A glutamate stood out in this site on the bacterial putative transcriptional regulator YusO, a charged residue lying beside a broad patch of methionines, leucines and phenylalanines. A 63-residue, three-helix minibinder was changed in steps against this surface, with each step made on the best design so far, termed the baseline. All structures were computed, and every statement about binding came from a prediction of interface quality rather than a measurement.

Target sequence: MDENKSIVIMREMKIILCSLKKNMKNSFNNFNLTAPQGMLIEMLRRYGEMKISDLSKRMGLSNSTVSGIVDRLEKQGLIKRTRSDDDRRVVYVNVTDKFKNGFQENFKKVEQEFEDIMSKASPEEIDSILNGLNILKKLFSKNE

Starting binder: SLREIFKFFIKLLSLFSDSGNDDAQRALKYFKEVANSPDFPDDDDDDRREVLRFQFFLIFFVI

Predicted starting complex, target first:
């Protein structure tokens, strides 16, 4: 294998990934999430409503750090606090309908944009892309 | 399969991720665990697709 070709492949993959990230961020510009904010929402999506102490345990972050993340997301309307009636002042957090509906709509736009881009390629170009991706997937699987 | 596609993107993104970015590395670890989970959404039903859509979004947005 030519060393220059391996370097070119790596550079081309990075360029494509950066372009995909940019398109994703542009389509979700009203969701300016940081990594901890996104992971907190993922915990709520997966496990349902949770106390801040439960989020802290699952995320490996302090209660004060998680509380700050919750404050930021609540101000954006993406999560909400709810109080328990029977556990004194227990407070739960969960995602809002604004988040669920907004995410669904924005992801449909990402999918449509990708389809529009791909529709400009010839059938031969599509086949070539698929073949290249399949070869890459196979190579990455063998190194497991 | 959807699991194979998910694993492929995790490996691809980890190749270019900053090893000094603790938040990104934490997210990578979580999603590697998700990809190997026995309850990974293999079916193409609407509920499981929304889960995968969010997880793909998060991987690209965070990592």
């Amino acid at each position: 294998m030519d060393e220059n070709k391996s370097i070119v492949i790596m550079r081309e993959m990075k360029i494509i990934l950066c372009s995909l990230k940019k398109n994703m961020k542009n389509s979700f510009n009203n969701f300016n999430l940081t990594a901890p904010q996104g992971m907190l929402i993922e915990m709520l999506r997966r496990y349902g409503e949770m106390k801040i102490s439960d989020l802290s345990k699952r995320m490996g972050l302090s209660n004060s750090t998680v509380s700050g993340i919750v404050d930021r997301l609540e101000k954006q309307g993406l999560i909400k606090r709810t109080r328990s009636d029977d556990d004194r002042r227990v407070v739960y957090v969960n995602v809002t309908d604004k988040f669920k509906n907004g995410f669904q709509e924005n992801f449909k736009k990402v999918e449509q944009e990708f389809e529009d881009i791909m529709s400009k390629a010839s059938p031969e170009e599509i086949d070539s892309i698929l073949n290249g991706l399949n070869i890459l997937k196979k190579l990455f699987s063998k190194n497991e | 399969s959807l699991r194979e596609i998910f694993k492929f993107f995790i490996k691809l993104l980890s190749l270019f991720s900053d090893s000094g970015n603790d938040d990104a590395q934490r997210a990578l670890k979580y999603f590697k665990e998700v990809a190997n989970s026995p309850d990974f959404p293999d079916d193409d039903d609407d509920d499981r697709r929304e889960v995968l859509r969010f997880q793909f979004f998060l991987i690209f947005f965070v990592i």

The first step combined V51T, F57Y, L58N and F60L in binder helix 3. Phe57 had lain among target Met24, Phe28, Leu33, Phe103 and Phe107, Leu58 against target Gly38 and Glu42, and Phe60 against target Leu17 and Leu20; Val51 had grazed target Arg45. Predicted affinity rose, and this became the baseline. Tyr57 hydrogen-bonded to the target's Phe31 backbone, while Asn58 kept the Gly38 contact, Leu60 only brushed target Lys21 and Thr51 remained marginal. The new hydroxyl may have helped, but no change was isolated.

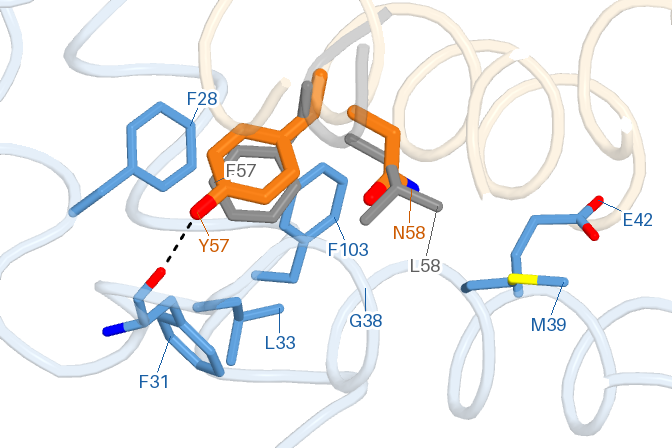
F57Y and L58N near target Phe31, Leu33 and Gly38, with old side chains gray, new ones orange and target residues blue. Here and below, any dashes link polar atoms that lie close in one sampled model; the text goes by what most predictions agree on, which may be fewer bonds.

Next came R53G and Y57I. Binder Arg53 had touched target Phe103 and Phe107 and formed a salt bridge with Glu111, while Tyr57 had met target Phe28, Leu33 and Phe103. The variant was far inferior by the score. Gly53 lost the salt bridge, and Ile57 lost the hydrogen bond and the Leu33 contact; either shortened side chain could have been responsible.

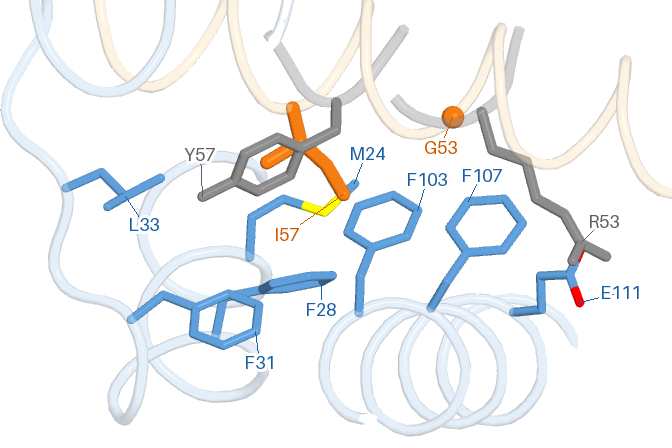
Y57I and R53G beside target Phe28, Phe103 and Glu111.

The third step introduced S37A, F54A, Q55G and F61L. Ser37 and Gln55 had hydrogen-bonded to target Arg46 and Glu42, respectively. Phe54 had filled a target pocket formed by Leu33, Gly38, Ile41, Glu42, Arg45, Phe99 and Phe103, and Phe61 had met target Leu20, Lys21, Met24 and Val110. Predicted affinity fell steeply. Both hydrogen bonds disappeared, Ala54 reached only Phe103, and Leu61 met target Met24, Lys25 and Phe28. The emptied pocket was one plausible cause.

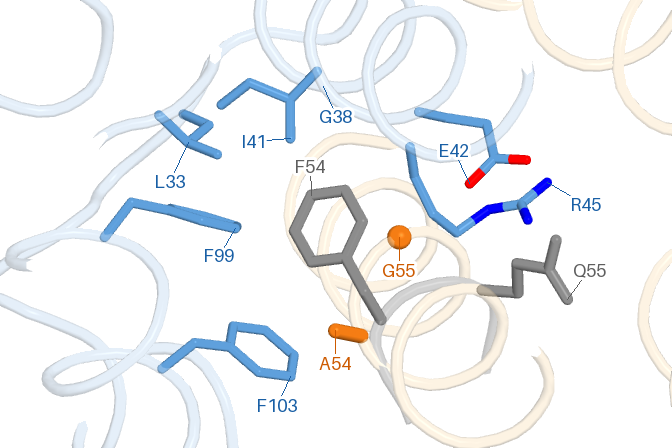
F54A and Q55G with target Ile41, Glu42 and Phe103.

In helix 2, R26L replaced an arginine that had rested on target Met39 and Leu61 and hydrogen-bonded to the Met59 backbone. By the model, this design was much less likely to bind. It could not be placed reliably, perhaps because leucine lacked arginine's reach and hydrogen-bond donors.

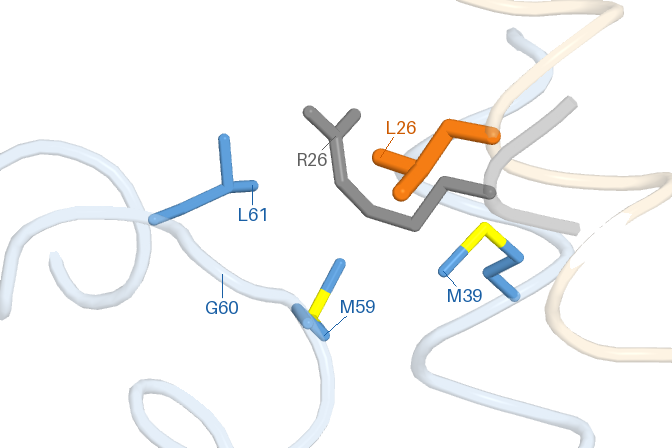
R26L near target Met39, Met59 and Leu61.

The neighbouring change, A27L, enlarged a residue that had only skimmed target Ala35 and Met39. Predicted affinity decreased. Leu27 settled against Met39, while the distant salt bridge from binder Lys11 to target Glu144 disappeared. These contacts did not clearly explain the decline.

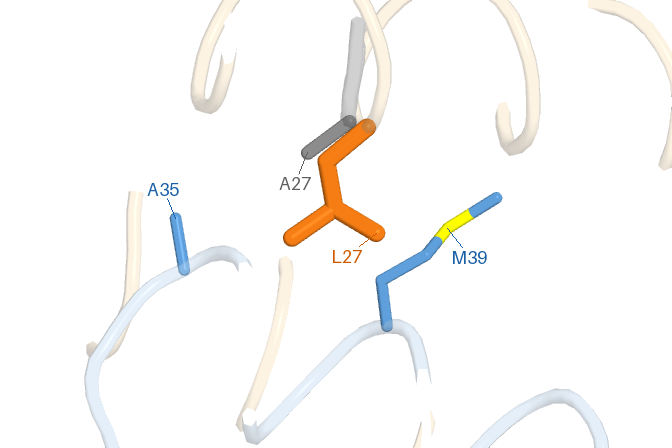
A27L beside target Ala35 and Met39.

F16L and D39N were then paired. Phe16, in helix 1, had covered target Met10, Met13, Lys14 and Leu17, and the binder's loop residue Asp39 had formed a salt bridge with target Arg46. The pair was predicted to destabilize the complex greatly, and no dependable arrangement emerged. Loss of the broad ring, the charge or both may have been responsible.

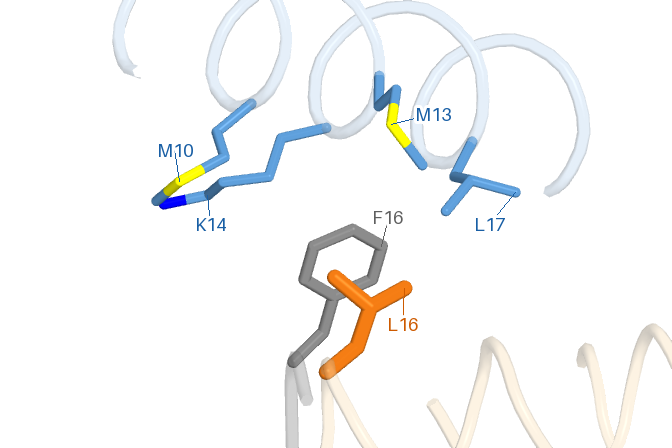
F16L with target Met10, Met13, Lys14 and Leu17.

Also in helix 1, F8S replaced a ring lying against target Leu136, Lys137 and Phe140. Predicted affinity fell sharply, and the binder's position became uncertain. A small polar serine presumably could not cover this largely nonpolar patch.

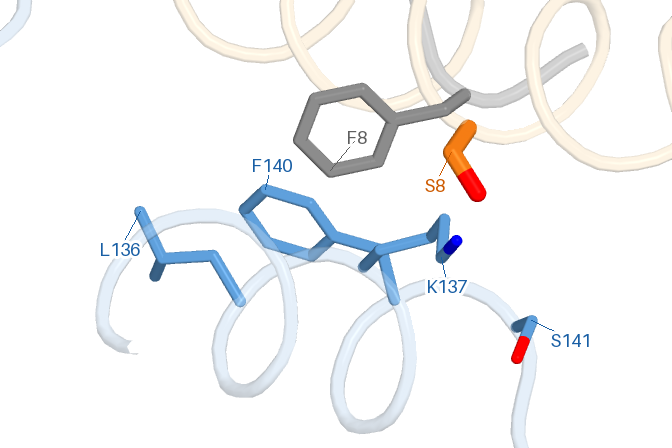
F8S near target Leu136, Lys137 and Phe140.

The eighth step made F61L alone, replacing the ring that had touched target Leu20, Lys21, Met24 and Val110. The change was predicted to stabilize the complex and was carried forward. Leu61 met target Ala35, and its backbone hydrogen-bonded to target Lys21. Binder Leu12, Asp23 and Tyr57 gained contacts with target Leu17, Ala35 and Met24, respectively, although binder Lys11 lost its polar links. The smaller side chain may have let the binder reseat, which suggested that the third step's decline involved its other changes.

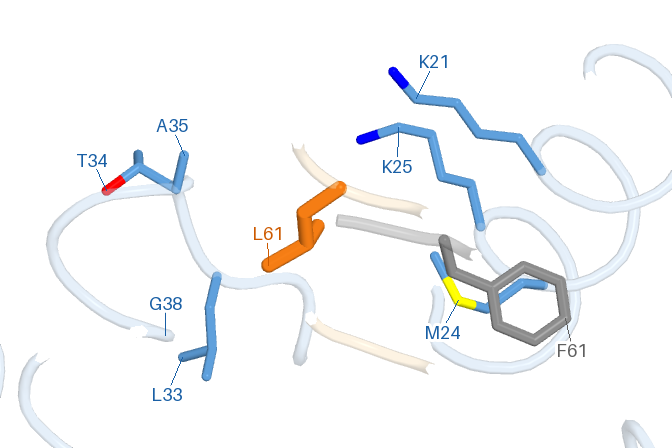
F61L near target Lys21, Met24 and Ala35, with the old binder laid onto the new pose.

F16Y added a hydroxyl to the ring covering target Met10, Met13, Lys14 and Leu17. Predicted affinity was essentially unchanged, so the baseline kept phenylalanine. Tyr16 preserved these contacts and hydrogen-bonded to the Met10 backbone. The shared ring probably mattered most, with the new bond perhaps only repaying the cost of taking a hydroxyl out of water.

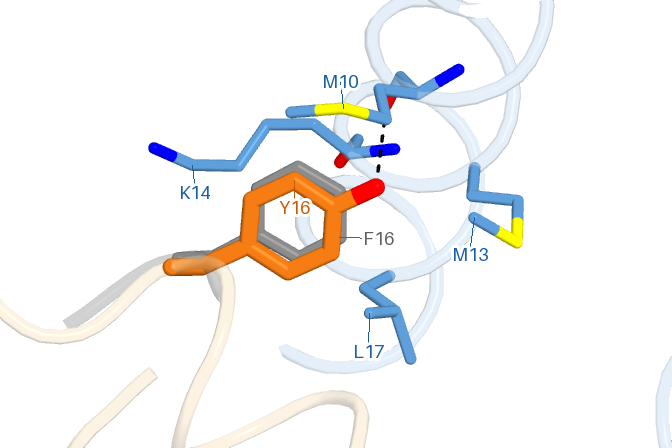
F16Y against target Met10, Met13, Lys14 and Leu17.

The following step joined F31V, F54G, Q55G and Y57F. In the binder, Phe31 had touched target Met39, Phe54 had occupied its pocket, Gln55 had bonded to target Glu42, and Tyr57 had by now bonded to the target's Leu33 backbone. By the score, the result was greatly inferior. Val31 and Gly55 made no lasting contact, Gly54 hardly reached the target, and Phe57 retained only target Phe28. The widespread loss of packing was the likely reason.

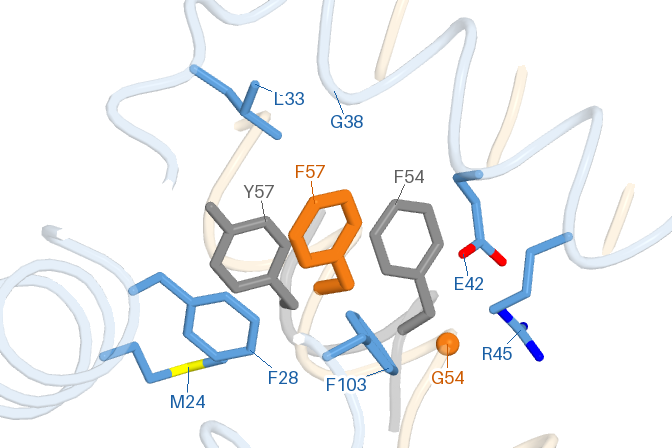
Y57F and F54G among target Phe28, Leu33, Glu42 and Phe103.

I5T and D46E altered helices 1 and 3, where Ile5 had grazed target Lys137 and Asp46 had lacked a steady partner. Predicted affinity increased, and both changes entered the baseline. Thr5 hydrogen-bonded to Lys137 and Glu46 brushed target Gln104, though binder Asp39 and Glu50 lost polar links to target Arg46 and Arg45. A hydroxyl plausibly suited the lysine better than a hydrocarbon did, but the two effects were not separated.

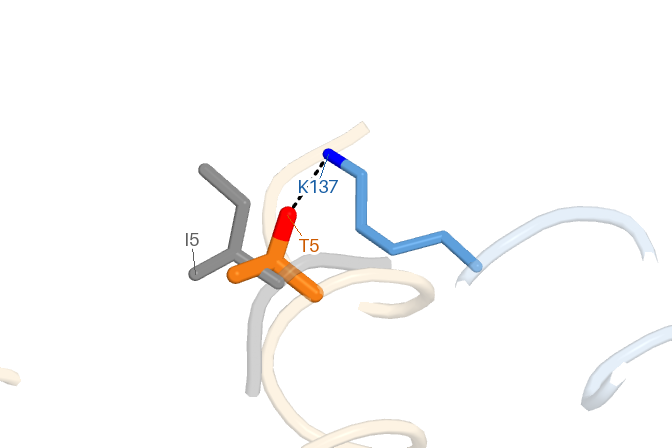
I5T beside target Lys137.

Y57E replaced the tyrosine that had nestled among target Met24, Phe28, Leu33 and Phe103 and bonded to the Leu33 backbone. The model made this variant far less likely to bind and gave it no reliable placement. Burying a carboxylate among nonpolar side chains was probably costly.

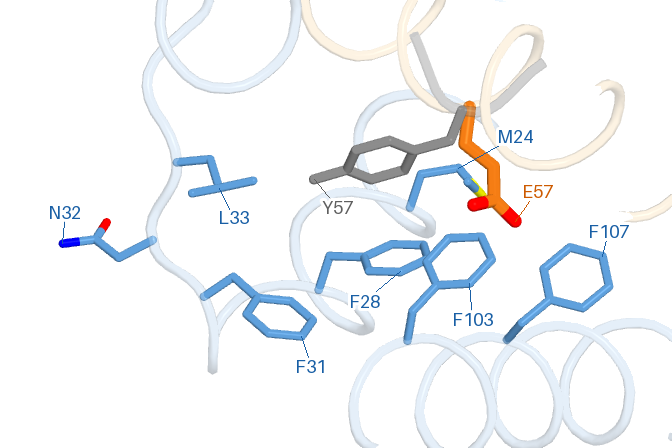
Y57E with target Met24, Phe28, Leu33 and Phe103.

L15K was next combined with Q55G. Binder Leu15 had leaned on target Phe140, and Gln55 had hydrogen-bonded to target Glu42. Predicted affinity decreased markedly, leaving the geometry unresolved. A charge at a nonpolar contact and a glycine within a helix were both possible causes.

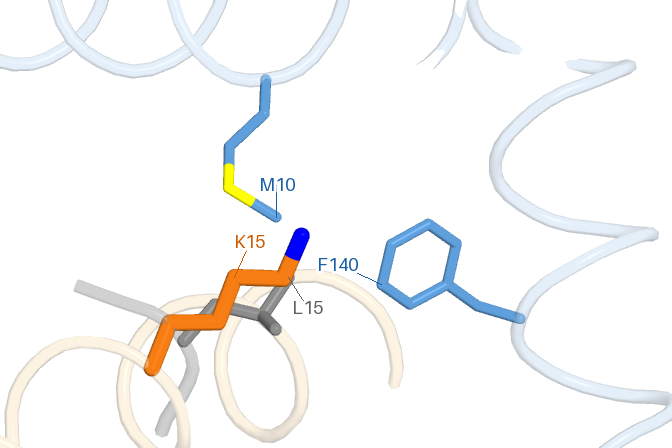
L15K near target Met10 and Phe140, with the variant laid onto the earlier design's pose.

Another step paired L15K with F54G, changing both the contact with target Phe140 and the ring in the pocket beside target Ile41 and Phe99. This was predicted to destabilize the complex severely, and the chains found no trustworthy fit. Glycine could not fill the pocket, although the lysine shared with the preceding step may also have contributed.

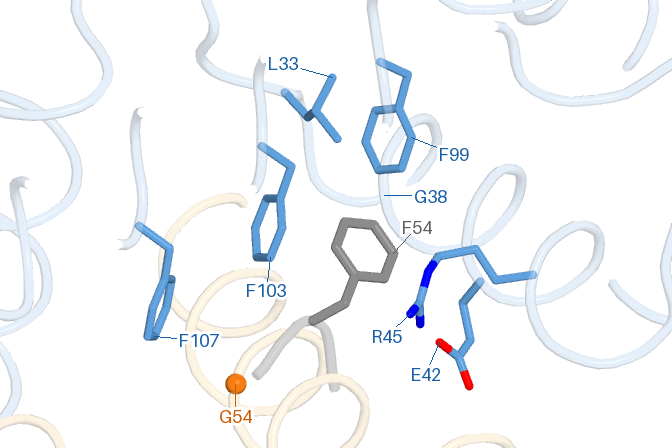
F54G near target Glu42, Phe99 and Phe103, with the variant laid onto the earlier design's pose.

Q55N and L61I followed. Gln55 had both touched and hydrogen-bonded to target Glu42, while Leu61 had met target Leu33 and Ala35 and bonded through its backbone to Lys21. Predicted affinity fell substantially. Asn55 kept its hydrogen bond, but Ile61 shifted to target Met24 and Lys25, binder Phe54 lost part of its pocket, and Tyr57 lost its bond to the target backbone. The shorter amide or the beta-branched isoleucine may have displaced helix 3.

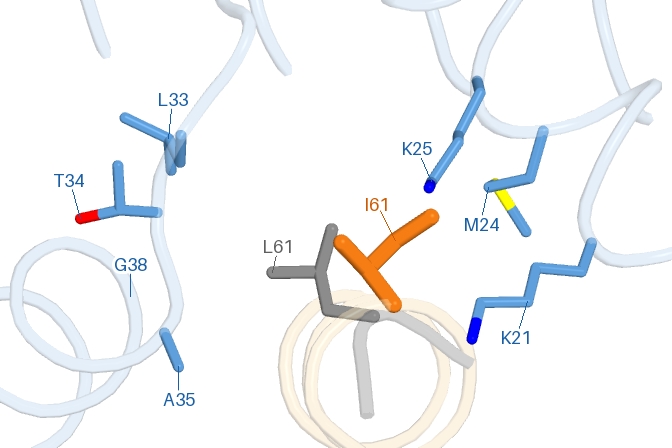
L61I among target Lys21, Met24, Lys25 and Ala35.

The sixteenth step made Y30N and I63L. Binder Tyr30 had spanned target Met39, Glu42, Met43 and Arg46, hydrogen-bonding to both charged residues, and Ile63 had touched target Leu17. The design was much inferior by the score. Asn30 retained only the Met39 contact and the Arg46 bond, whereas Leu63 still met Leu17. This pointed toward the missing ring without establishing it as the cause.

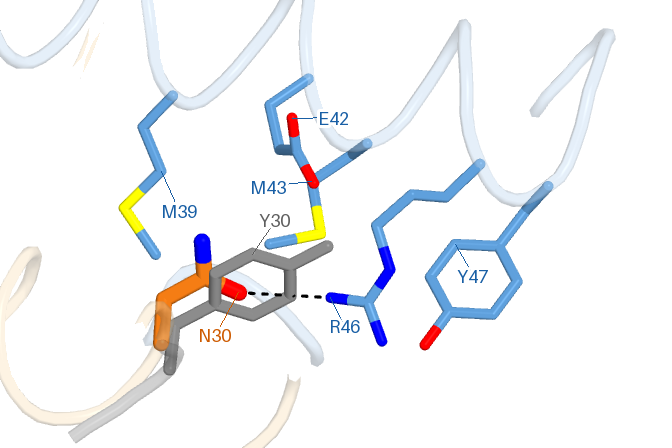
Y30N with target Met39, Glu42, Met43 and Arg46.

F8L, F54L, Q55K and L61M were introduced together. The old residues had engaged, respectively, the target's Phe140 patch, the pocket beside Ile41, Glu42, and the surface around Ala35. By the model, binding became far less likely, and no new contacts could be assigned with confidence. Leucines may have underfilled the spaces left by the rings, though the other changes confounded that reading.

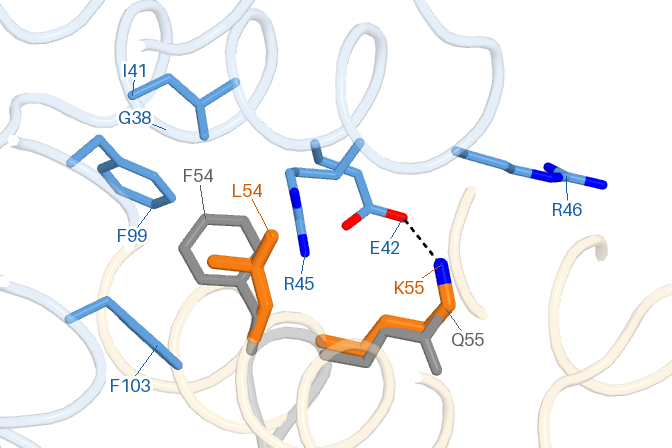
F54L and Q55K near target Ile41, Glu42 and Arg45.

Y30W, R53W, F54R and N58K then altered helices 2 and 3. Tyr30 had bridged target Glu42 and Arg46, Arg53 had paired with target Glu111, Phe54 had filled its pocket, and Asn58 had come to hydrogen-bond with the target backbone at Gly38 and Met39. Predicted affinity decreased greatly, with no credible pose. Added bulk and buried positive charges were plausible reasons.

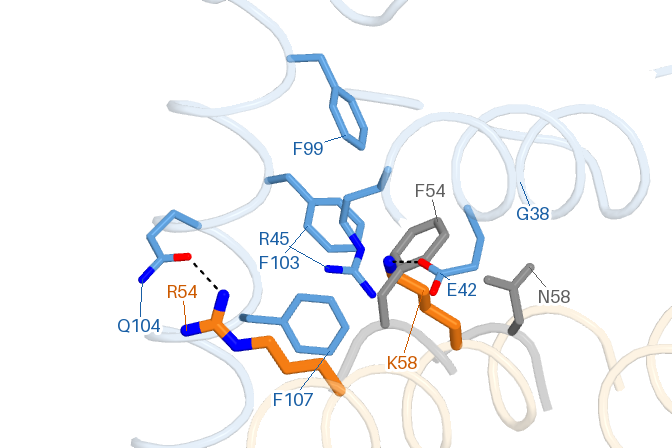
F54R and N58K beside target Gly38, Glu42 and Phe103.

K32E and D47E changed residues in helices 2 and 3 that had made no persistent target contact. The variant was comparable by the score and was not adopted. Neither glutamate engaged the target, which probably explained the neutral result despite small contact shifts elsewhere.

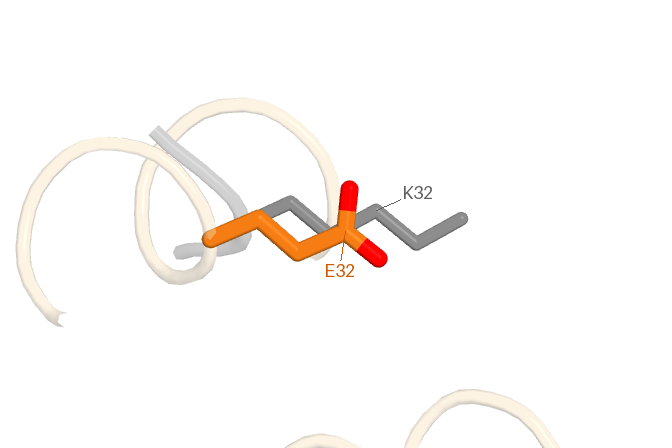
K32E, with no target residue close enough to be drawn.

The best design was therefore that of the eleventh step, carrying I5T, D46E, V51T, F57Y, L58N, F60L and F61L. It was far superior to the starting binder by the score, and its interface was predicted with confidence.

Final binder: SLRETFKFFIKLLSLFSDSGNDDAQRALKYFKEVANSPDFPDDDDEDRRETLRFQFYNILLVI

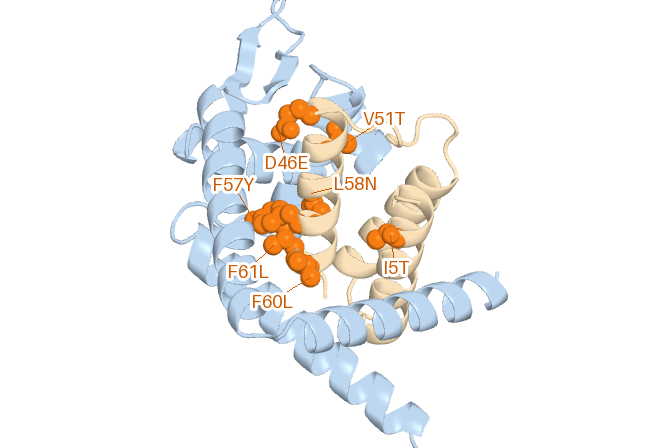
The whole final complex, with the target pale blue, the binder pale orange and side chains that differ from the start as orange spheres.

Overall, the predictions favored a binder with aromatic side chains on all three helices. On helix 3, these were Phe54 in the pocket beside target Ile41 and Tyr57, which combined nonpolar packing with a bond to the target backbone; leucine was preferred to phenylalanine at position 61. On helix 2, Tyr30 spanned target Glu42 and Arg46. On helix 1, Phe8 and Leu15 covered target Phe140, and either phenylalanine or tyrosine served at position 16. Around this core, the favored design placed polar binder residues: Arg26 at the target's Met59 backbone, Arg53 at target Glu111, Gln55 at target Glu42, Asn58 at the target's Gly38 and Met39 backbone, and Thr5 at target Lys137. Support was most direct at binder positions 8, 16, 26, 27, 57 and 61, which were changed singly. The predictions argued against serine at 8, leucine at 26 or 27 and glutamate at 57 and, less directly, against lysine at 15, removing the rings at 16, 30 or 54, and shortening the side chains at 53 or 55.